# Side-chain changes in a minibinder for a Flavobacterium META domain-containing protein

The target was a META domain-containing protein from Flavobacterium.

Target sequence, possibly a single domain: MKTTKHTLLLLGIFTFMILSGCSSKKTTVHYKRQWMLVSFKEYTKEFLIEKKAALNLSSIEGESNTEAGTAYMGCNNMRLTATFSGNDKVTFSNLISTKMFCPGNLENDFTTAIAKTNRYKIEGHFLYLYDEKEQQMKFVAADWD

Starting binder sequence: PELELFGLDGEASRRNFREYYRSIPRDVKRYKRWGLSDAEVRRLLRRRFDRLVAEARAAKAAQ

Predicted complex (target, then binder):
């Protein structure tokens, strides 16, 4: 009788924990996509798309809040570290780039803006990056059909 | 058809332009969903076409 009661309580606790665990899976990887740049400074959307300007966070391994990513603004291949915290904070660090000469300003403008980024928002298939409350960049998920 | 008129009818060029035309309905729908206007989409696709022509001409000149 007493042993049976303890077994039933443990099974109930286990079941409850399983349900809670399943709920948390859907919220931990929403930023792990390839993000195509579609709004930035005075650059036109067609220019950004033609450059294939992108921030790739989909190749990041593990469930860490500190992730290795890549970026491309039409010229050099860049690597960087993204650190996500809370529900609205991100920082980018450790930018490493190949060293080709790049016509225009897009790559330098990107590296300046990404270094100042401290907040993010995801709404559906869009990623927004901010310097405080000032939206600096808007991206769309490359895998959005 | 158009490629032959420009003398750009090599196998690689034909493949690239065929892929360009086949992708248009998907790409129009995608870019509109991304927030591009009809005019922006037309400009984007026209620049892509012009680049394919330029690349094909450069490849022919290297032969």
């Amino acid at each position: 009788m007493k042993t049976t009661k303890h077994t039933l309580l443990l099974l109930g606790i286990f079941t409850f924990m399983i349900l809670s665990g399943c709920s948390s899976k859907k919220t931990t990887v929403h930023y792990k996509r390839q993000w195509m740049l579609v709004s930035f400074k005075e650059y036109t959307k067609e220019f950004l798309i033609e450059k294939k300007a992108a921030l790739n966070l989909s190749s990041i391994e593990g469930e860490s809040n500190t992730e290795a990513g890549t970026a491309y603004m039409g010229c050099n291949n860049m690597r960087l570290t993204a650190t996500f915290s809370g529900n609205d904070k991100v920082t980018f660090s450790n930018l490493i780039s190949t060293k080709m000469f790049c016509p225009g300003n897009l790559e330098n403008d990107f590296t300046t803006a990404i270094a100042k980024t401290n907040r993010y928002k995801i709404e559906g298939h869009f990623l927004y990056l901010y310097d405080e409350k000032e939206q600096q960049m808007k991206f769309v998920a490359a895998d959005w059909d | 058809p158009e490629l032959e008129l420009f003398g750009l009818d090599g196998e690689a060029s034909r493949r690239n332009f065929r892929e360009y035309y086949r992708s248009i309905p998907r790409d129009v729908k995608r870019y509109k969903r991304w927030g591009l206007s009809d005019a922006e989409v037309r400009r984007l696709l026209r620049r892509r076409f012009d680049r394919l022509v330029a690349e094909a001409r450069a490849a022919k000149a290297a032969q």

All structures and binding outcomes here were predicted from models of the target and binder together, and none was measured.

## Trial 1: L44Y

L44Y was far inferior by the score to the starting binder, which remained the working design. Leu44, in the binder's second helix, had rested against target Glu46, Ile49 and Glu50, all on one helix. With tyrosine there, the binder could not be placed with confidence. A large aromatic ring was probably too much to fit between the two helices.

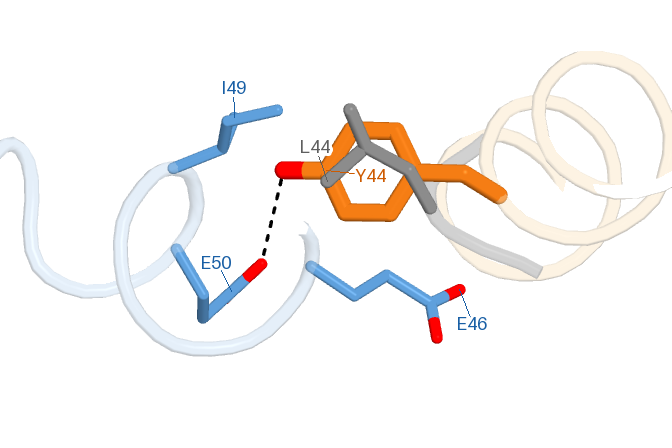
L44Y beside target Glu46, Ile49 and Glu50, with the old side chain gray, the new one orange and target residues blue. These views use one predicted model apiece and draw its polar contacts as dashes; only those that persist from model to model count as bonds in the text.

## Trial 2: L44V

L44V scored about level with the working design and was not kept. The shorter valine still touched target Glu46 and Ile49 but no longer reached Glu50. The binder shifted, its Arg43 packing against Glu46 and its Arg47 forming a salt bridge to Glu50. Those gains may have offset the lost contact.

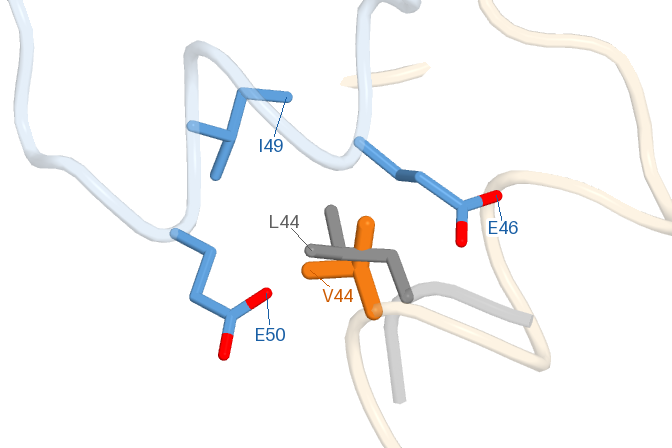
L44V with target Glu46, Ile49 and Glu50.

## Trial 3: R33K

The change R33K made essentially no difference to the score, so arginine stayed. In the binder's first helix, Arg33 had lain against target Trp144 and Asp145 and hydrogen-bonded to the Asp145 backbone. Lysine, in a shifted pose, preserved that bond and the Trp144 contact, and traded packing on Asp145 for a salt bridge. The two long, positive side chains apparently served similarly.

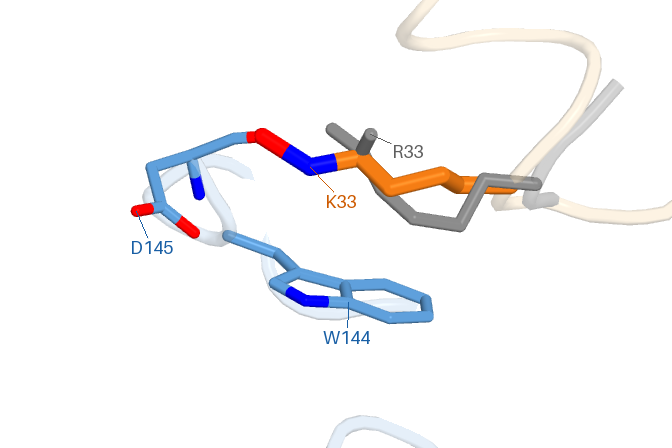
R33K next to target Trp144 and Asp145.

## Trial 4: L36Q

By the score, L36Q was greatly inferior, and it was dropped. Leu36, in the loop between the binder's helices, had contacted target Lys45 and Ile49, whereas the glutamine variant yielded no reliable complex. Leucine can cover both an isoleucine and the hydrocarbon stem of a lysine, and a polar amide was probably a poor substitute on that surface.

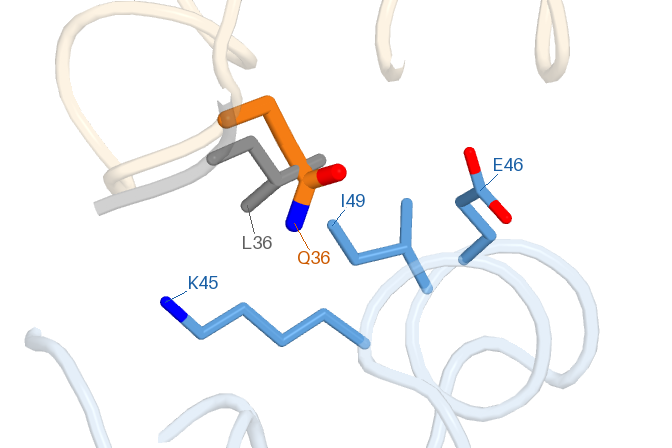
L36Q near target Lys45, Glu46 and Ile49.

## Trial 5: R43Y

R43Y proved far inferior by the score and was set aside. Arg43, on the binder's second helix, had formed a salt bridge with target Glu46. Neutral tyrosine cannot make that pairing, and the variant's placement was uncertain. The lost charge, the added ring or both could have been responsible.

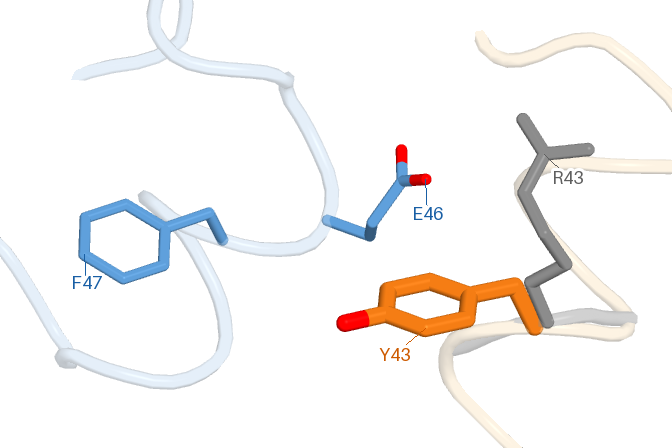
The R43Y variant laid onto the earlier design's pose, with target Glu46 and Phe47.

## Trial 6: Y31N

With Y31N, the design was inferior by a wide margin, and tyrosine was retained. From the binder's first helix, Tyr31 had leaned on target Ile49. No dependable pose emerged with asparagine, which was probably too short and polar to replace the ring's broad contact with a nonpolar side chain.

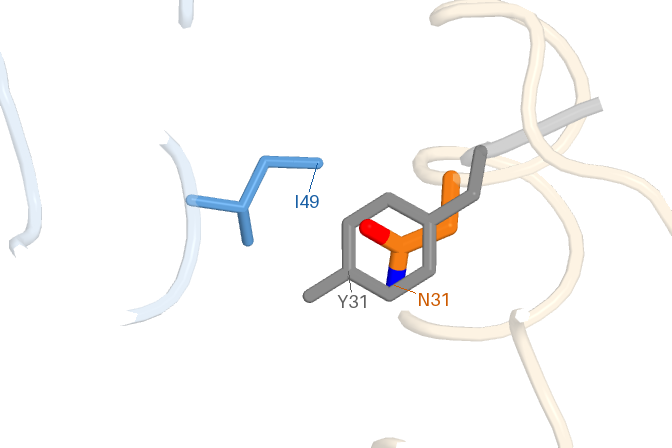
Y31N alongside target Ile49.

## Trial 7: R30K

R30K was superior by the score and became part of the working design. Neither arginine nor lysine at this site in the binder's first helix made a consistent contact with the target. The pose moved, but the contacts did not explain the gain.

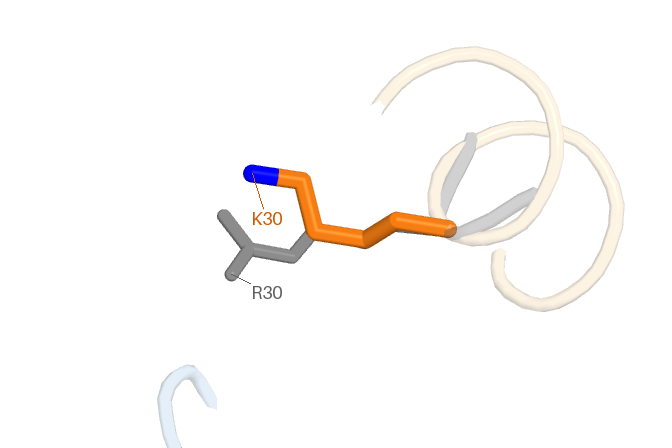
R30K, with no target residue close enough to be drawn.

## Trial 8: E40Y

E40Y came out far inferior to the working design, now carrying Lys30, and was rejected. Glu40, in the binder's second helix, had sat near the equally negative target Glu46. Tyrosine removed that like-charge pairing, yet the model could not settle on a binding pose. The ring's bulk may have outweighed any electrostatic relief.

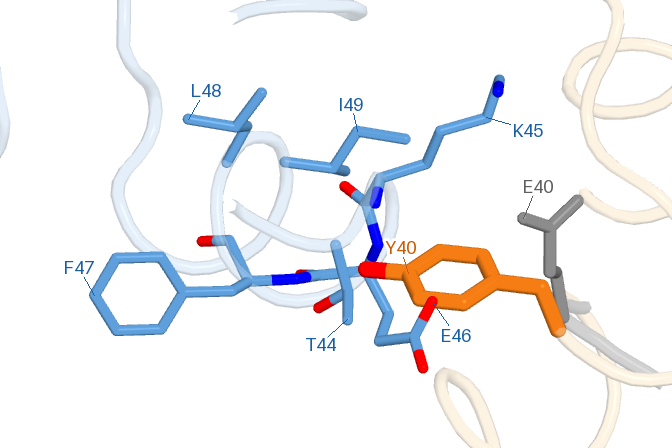
The E40Y variant laid onto the earlier design's pose, with target residues Thr44 through Ile49.

## Trial 9: Y31D+R33Q+R51E

Together, Y31D+R33Q+R51E were greatly inferior by the score, and none was kept. Binder Tyr31 had contacted target Ile49, binder Arg33 had contacted target Trp144, and Arg51 in the binder's second helix had paired with target Glu50. The variant had no trustworthy pose. In the old arrangement it would have put one negative charge beside an isoleucine and another beside a glutamate, though no single change could be blamed.

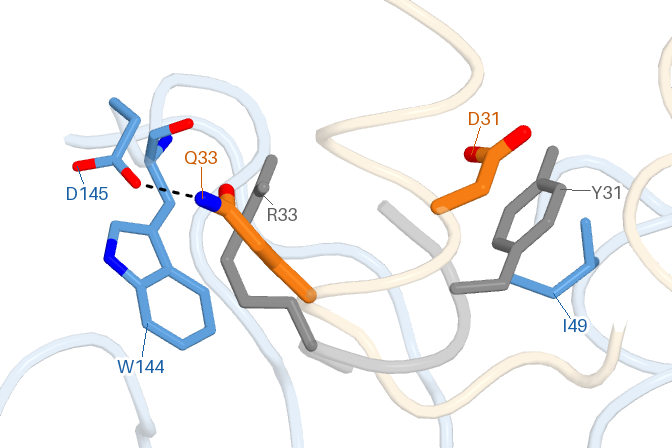
R33Q and Y31D with target Ile49, Trp144 and Asp145.

## Trial 10: L36F

The score rated L36F inferior, so leucine remained in the binder's loop. Phenylalanine kept the contacts with target Lys45 and Ile49 and also reached Val38, while binder Glu40 gained packing and a salt bridge with Lys45. However, binder Trp34 lost its contact with target Met36. The larger ring may have unseated the nearby tryptophan, at a cost the new contacts did not repay.

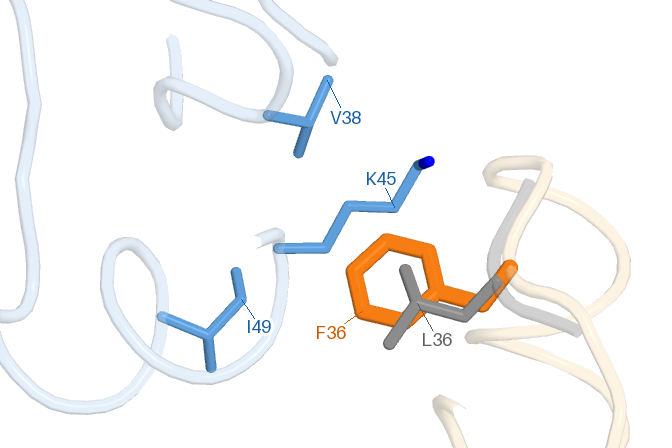
L36F among target Val38, Lys45 and Ile49.

## Trial 11: L36D

L36D was far inferior by the score and was discarded. Where binder Leu36 had covered target Lys45 and Ile49, aspartate left the complex poorly defined. A carboxylate might in principle pair with the lysine, but taking a charge out of water beside an isoleucine is costly. As with glutamine, the result suggested a need for nonpolar packing here.

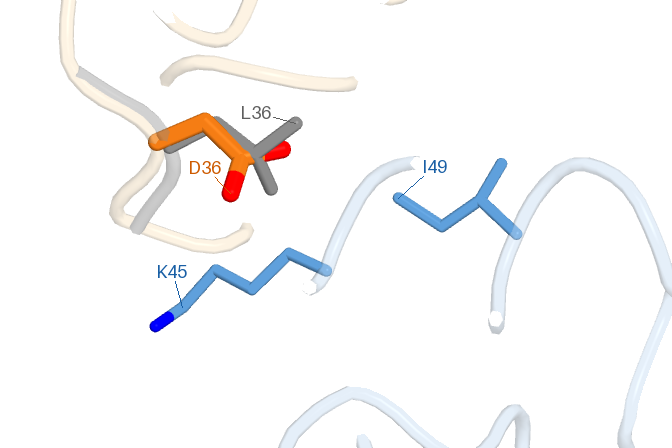
The L36D variant laid onto the earlier design's pose, with target Lys45 and Ile49.

## Trial 12: L44Q

L44Q gave a much inferior score and was not adopted. Binder Leu44 had fitted against target Glu46, Ile49 and Glu50, but the glutamine variant could not be reliably positioned. Since valine had been tolerated and tyrosine had not, this site seemed to prefer a side chain both nonpolar and modest in size.

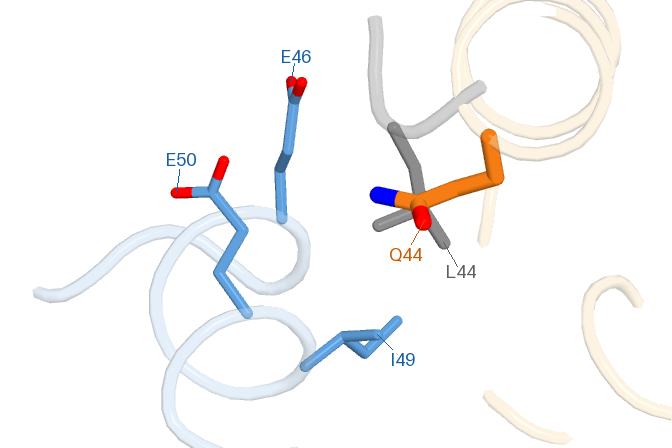
L44Q facing target Glu46, Ile49 and Glu50.

## Trial 13: R48D

R48D was inferior by a large margin and went no further. In the working design, Arg48 on the binder's second helix had formed a salt bridge with target Glu50. Aspartate made no lasting contact, and binder Arg51 also lost its bridge to Glu50. Binder Arg47 gained bridges to target Glu46 and Glu50, and binder Glu40 no longer sat close to Glu46, but these did not compensate. A negative charge probably suited this acidic surface poorly.

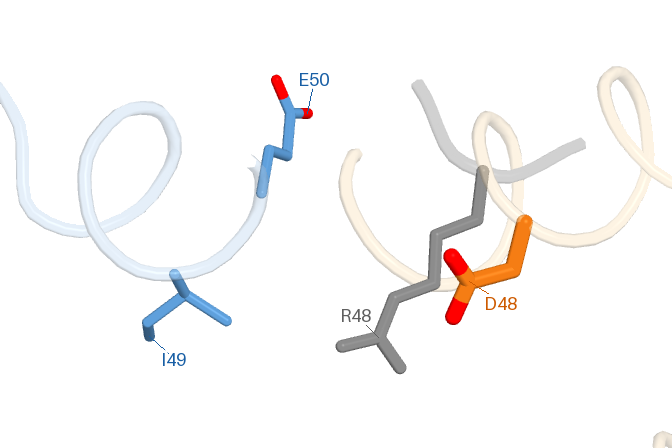
R48D near target Ile49 and Glu50.

## Trial 14: L44V+R48Q+K60R

The combination L44V+R48Q+K60R was superior by the score, and all three changes to the binder's second helix were carried forward. Val44 touched target Glu46 and Ile49 but lacked leucine's contact with Glu50. Binder Gln48 gave up arginine's bridge to Glu50, and position 60 had no persistent target contact before or after. Elsewhere, binder Trp34 reached target Val38 and binder Arg47 bridged to Glu50.

Credit could not be assigned to any one change, and L44V alone had been neutral in the starting binder. The trial did show that Arg48 was dispensable in this setting, which suggested that the trouble with R48D lay more in introducing aspartate than in losing arginine.

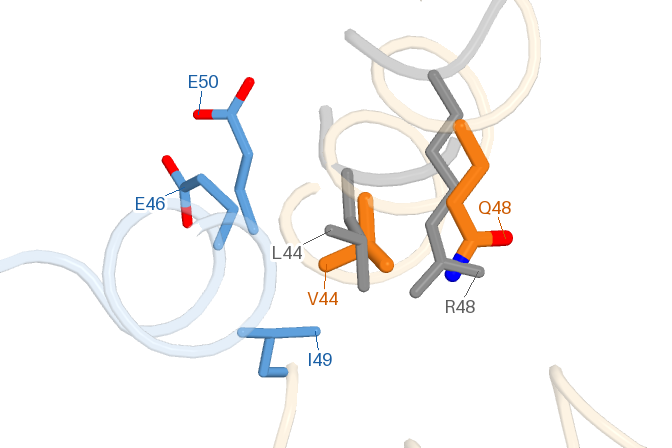
L44V and R48Q with target Glu46, Ile49 and Glu50.

## Trial 15: E40Q

E40Q earned a superior score and joined the working design. Binder Glu40 had held a negative charge close to target Glu46, whereas the similarly sized, neutral glutamine packed against it. The pose shifted, and binder Lys30 hydrogen-bonded to the backbone of target Ala142. Binder Trp34 gained a backbone hydrogen bond to target Lys45 and contact with Trp144 while leaving Val38, and binder Arg47 lost its bridge to target Glu50.

Relief of repulsion was a plausible cause. Given the earlier result with tyrosine, though, the replacement apparently had to fit as well as be uncharged.

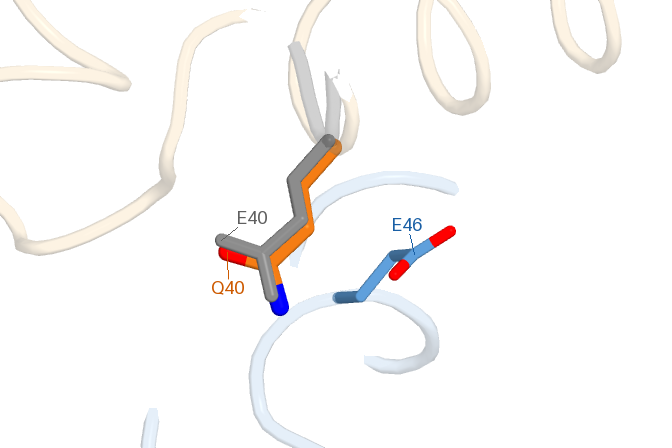
E40Q beside target Glu46, with the old binder laid onto the new pose.

## Trial 16: Q40N

Q40N was inferior by the score, so the binder kept Gln40. Both amides packed against target Glu46, leaving no obvious explanation in the contacts. Asparagine is one methylene group shorter and may have met that residue less comfortably.

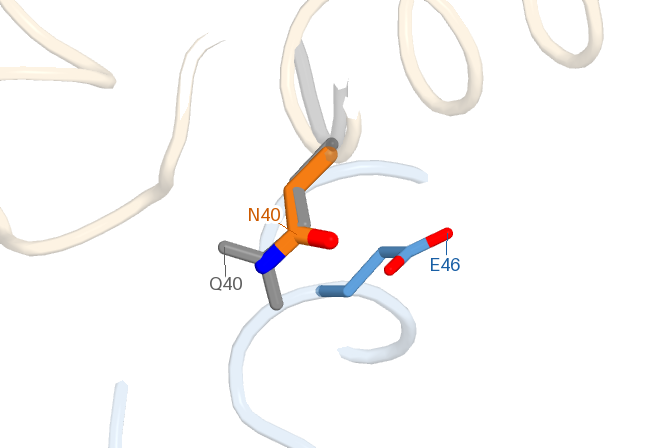
Q40N next to target Glu46.

## Trial 17: E55R

E55R left the score about where it was and was not retained. Glu55, farther along the binder's second helix, had no regular partner on the target. Arginine formed hydrogen bonds to target Tyr72 and the backbone of Gly74. Such bonds replace ones with water and restrain a flexible side chain, which might explain the absence of a net gain.

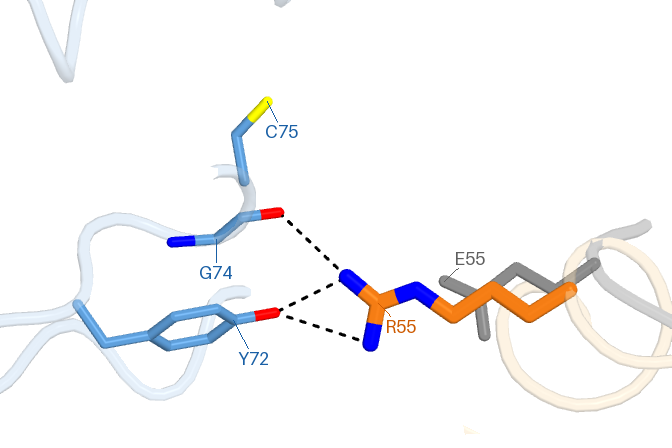
E55R with target Tyr72, Gly74 and Cys75.

## Trial 18: I24A

By the score, I24A was inferior, and isoleucine stayed. Neither residue at this position in the binder's first helix engaged the target consistently, so the interface contacts offered no reason. Isoleucine may have supported the binder's own fold in a way that the much smaller alanine could not.

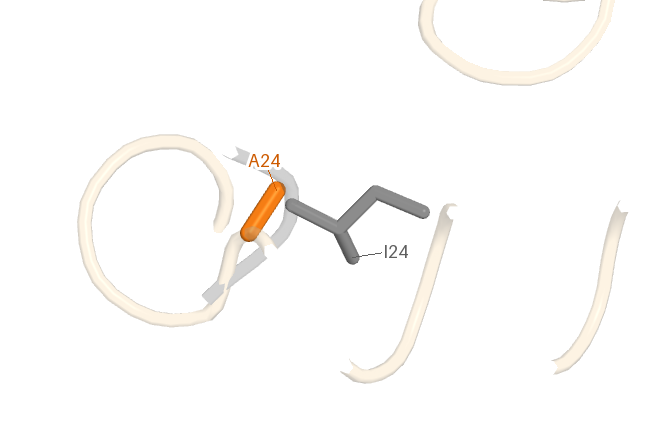
I24A, with no target residue near enough to appear.

## Trial 19: L8R+I24A+R47A

L8R+I24A+R47A scored as inferior, leaving the working design unchanged. Binder positions 8, in a loop, and 24 had no stable target contacts before or after. In the binder's second helix, Ala47 kept arginine's contact with target Glu50 but lost its salt bridge to Glu46. That loss may have mattered, but I24A had been inferior alone, so the effects of the other two changes stayed unresolved.

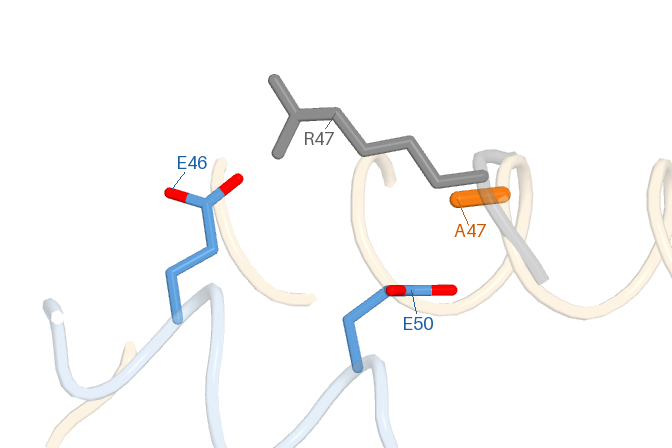
R47A near target Glu46 and Glu50.

## The final design: R30K+E40Q+L44V+R48Q+K60R

The best design overall had this sequence: PELELFGLDGEASRRNFREYYRSIPRDVKKYKRWGLSDAQVRRVLRRQFDRLVAEARAARAAQ

It combined the changes from trials 7, 14 and 15 and was far superior by the score to the starting binder. Its interface was predicted with confidence.

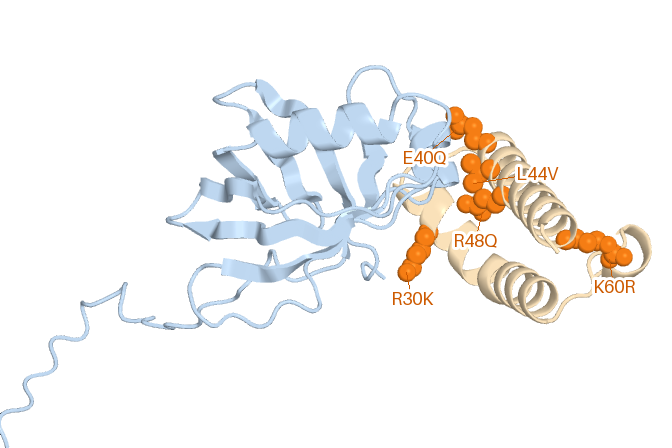
The whole final complex, with the target pale blue, the binder pale orange and side chains that differ from the start as orange spheres.

## What this target wants from a binder

The predictions favored nonpolar cover around target Ile49, supplied by binder Tyr31, Trp34 and Leu36. The aromatic ring at position 31 did far better than asparagine, and leucine at 36 outdid phenylalanine and, by much more, polar replacements. Trp34 also touched target Met36, Val140 and Trp144, although it was never varied. Binder position 44 suited a compact aliphatic side chain, with the final valine resting on target Glu46 and Glu50.

Opposite those two glutamates, the predictions favored positive or neutral polar groups. Binder Arg43 and Arg47 paired with Glu46, and binder Arg51 paired with Glu50 despite lying near target Lys51. Glutamine was the best residue tried at binder position 40, while binder Gln48 ended up hydrogen-bonded to the Glu50 backbone. Beside target Trp144 and Asp145, either arginine or lysine served at binder position 33. Lysine was preferred to arginine at binder position 30, and isoleucine to alanine at 24.

For predicted binding, the changes to avoid were polar side chains at binder positions 36 and 44, small polar ones at 31, tyrosine at 40, 43 or 44, and negative charges facing target Glu46 or Glu50. Additional contacts alone, as with binder Phe36 and Arg55, did not ensure a superior design.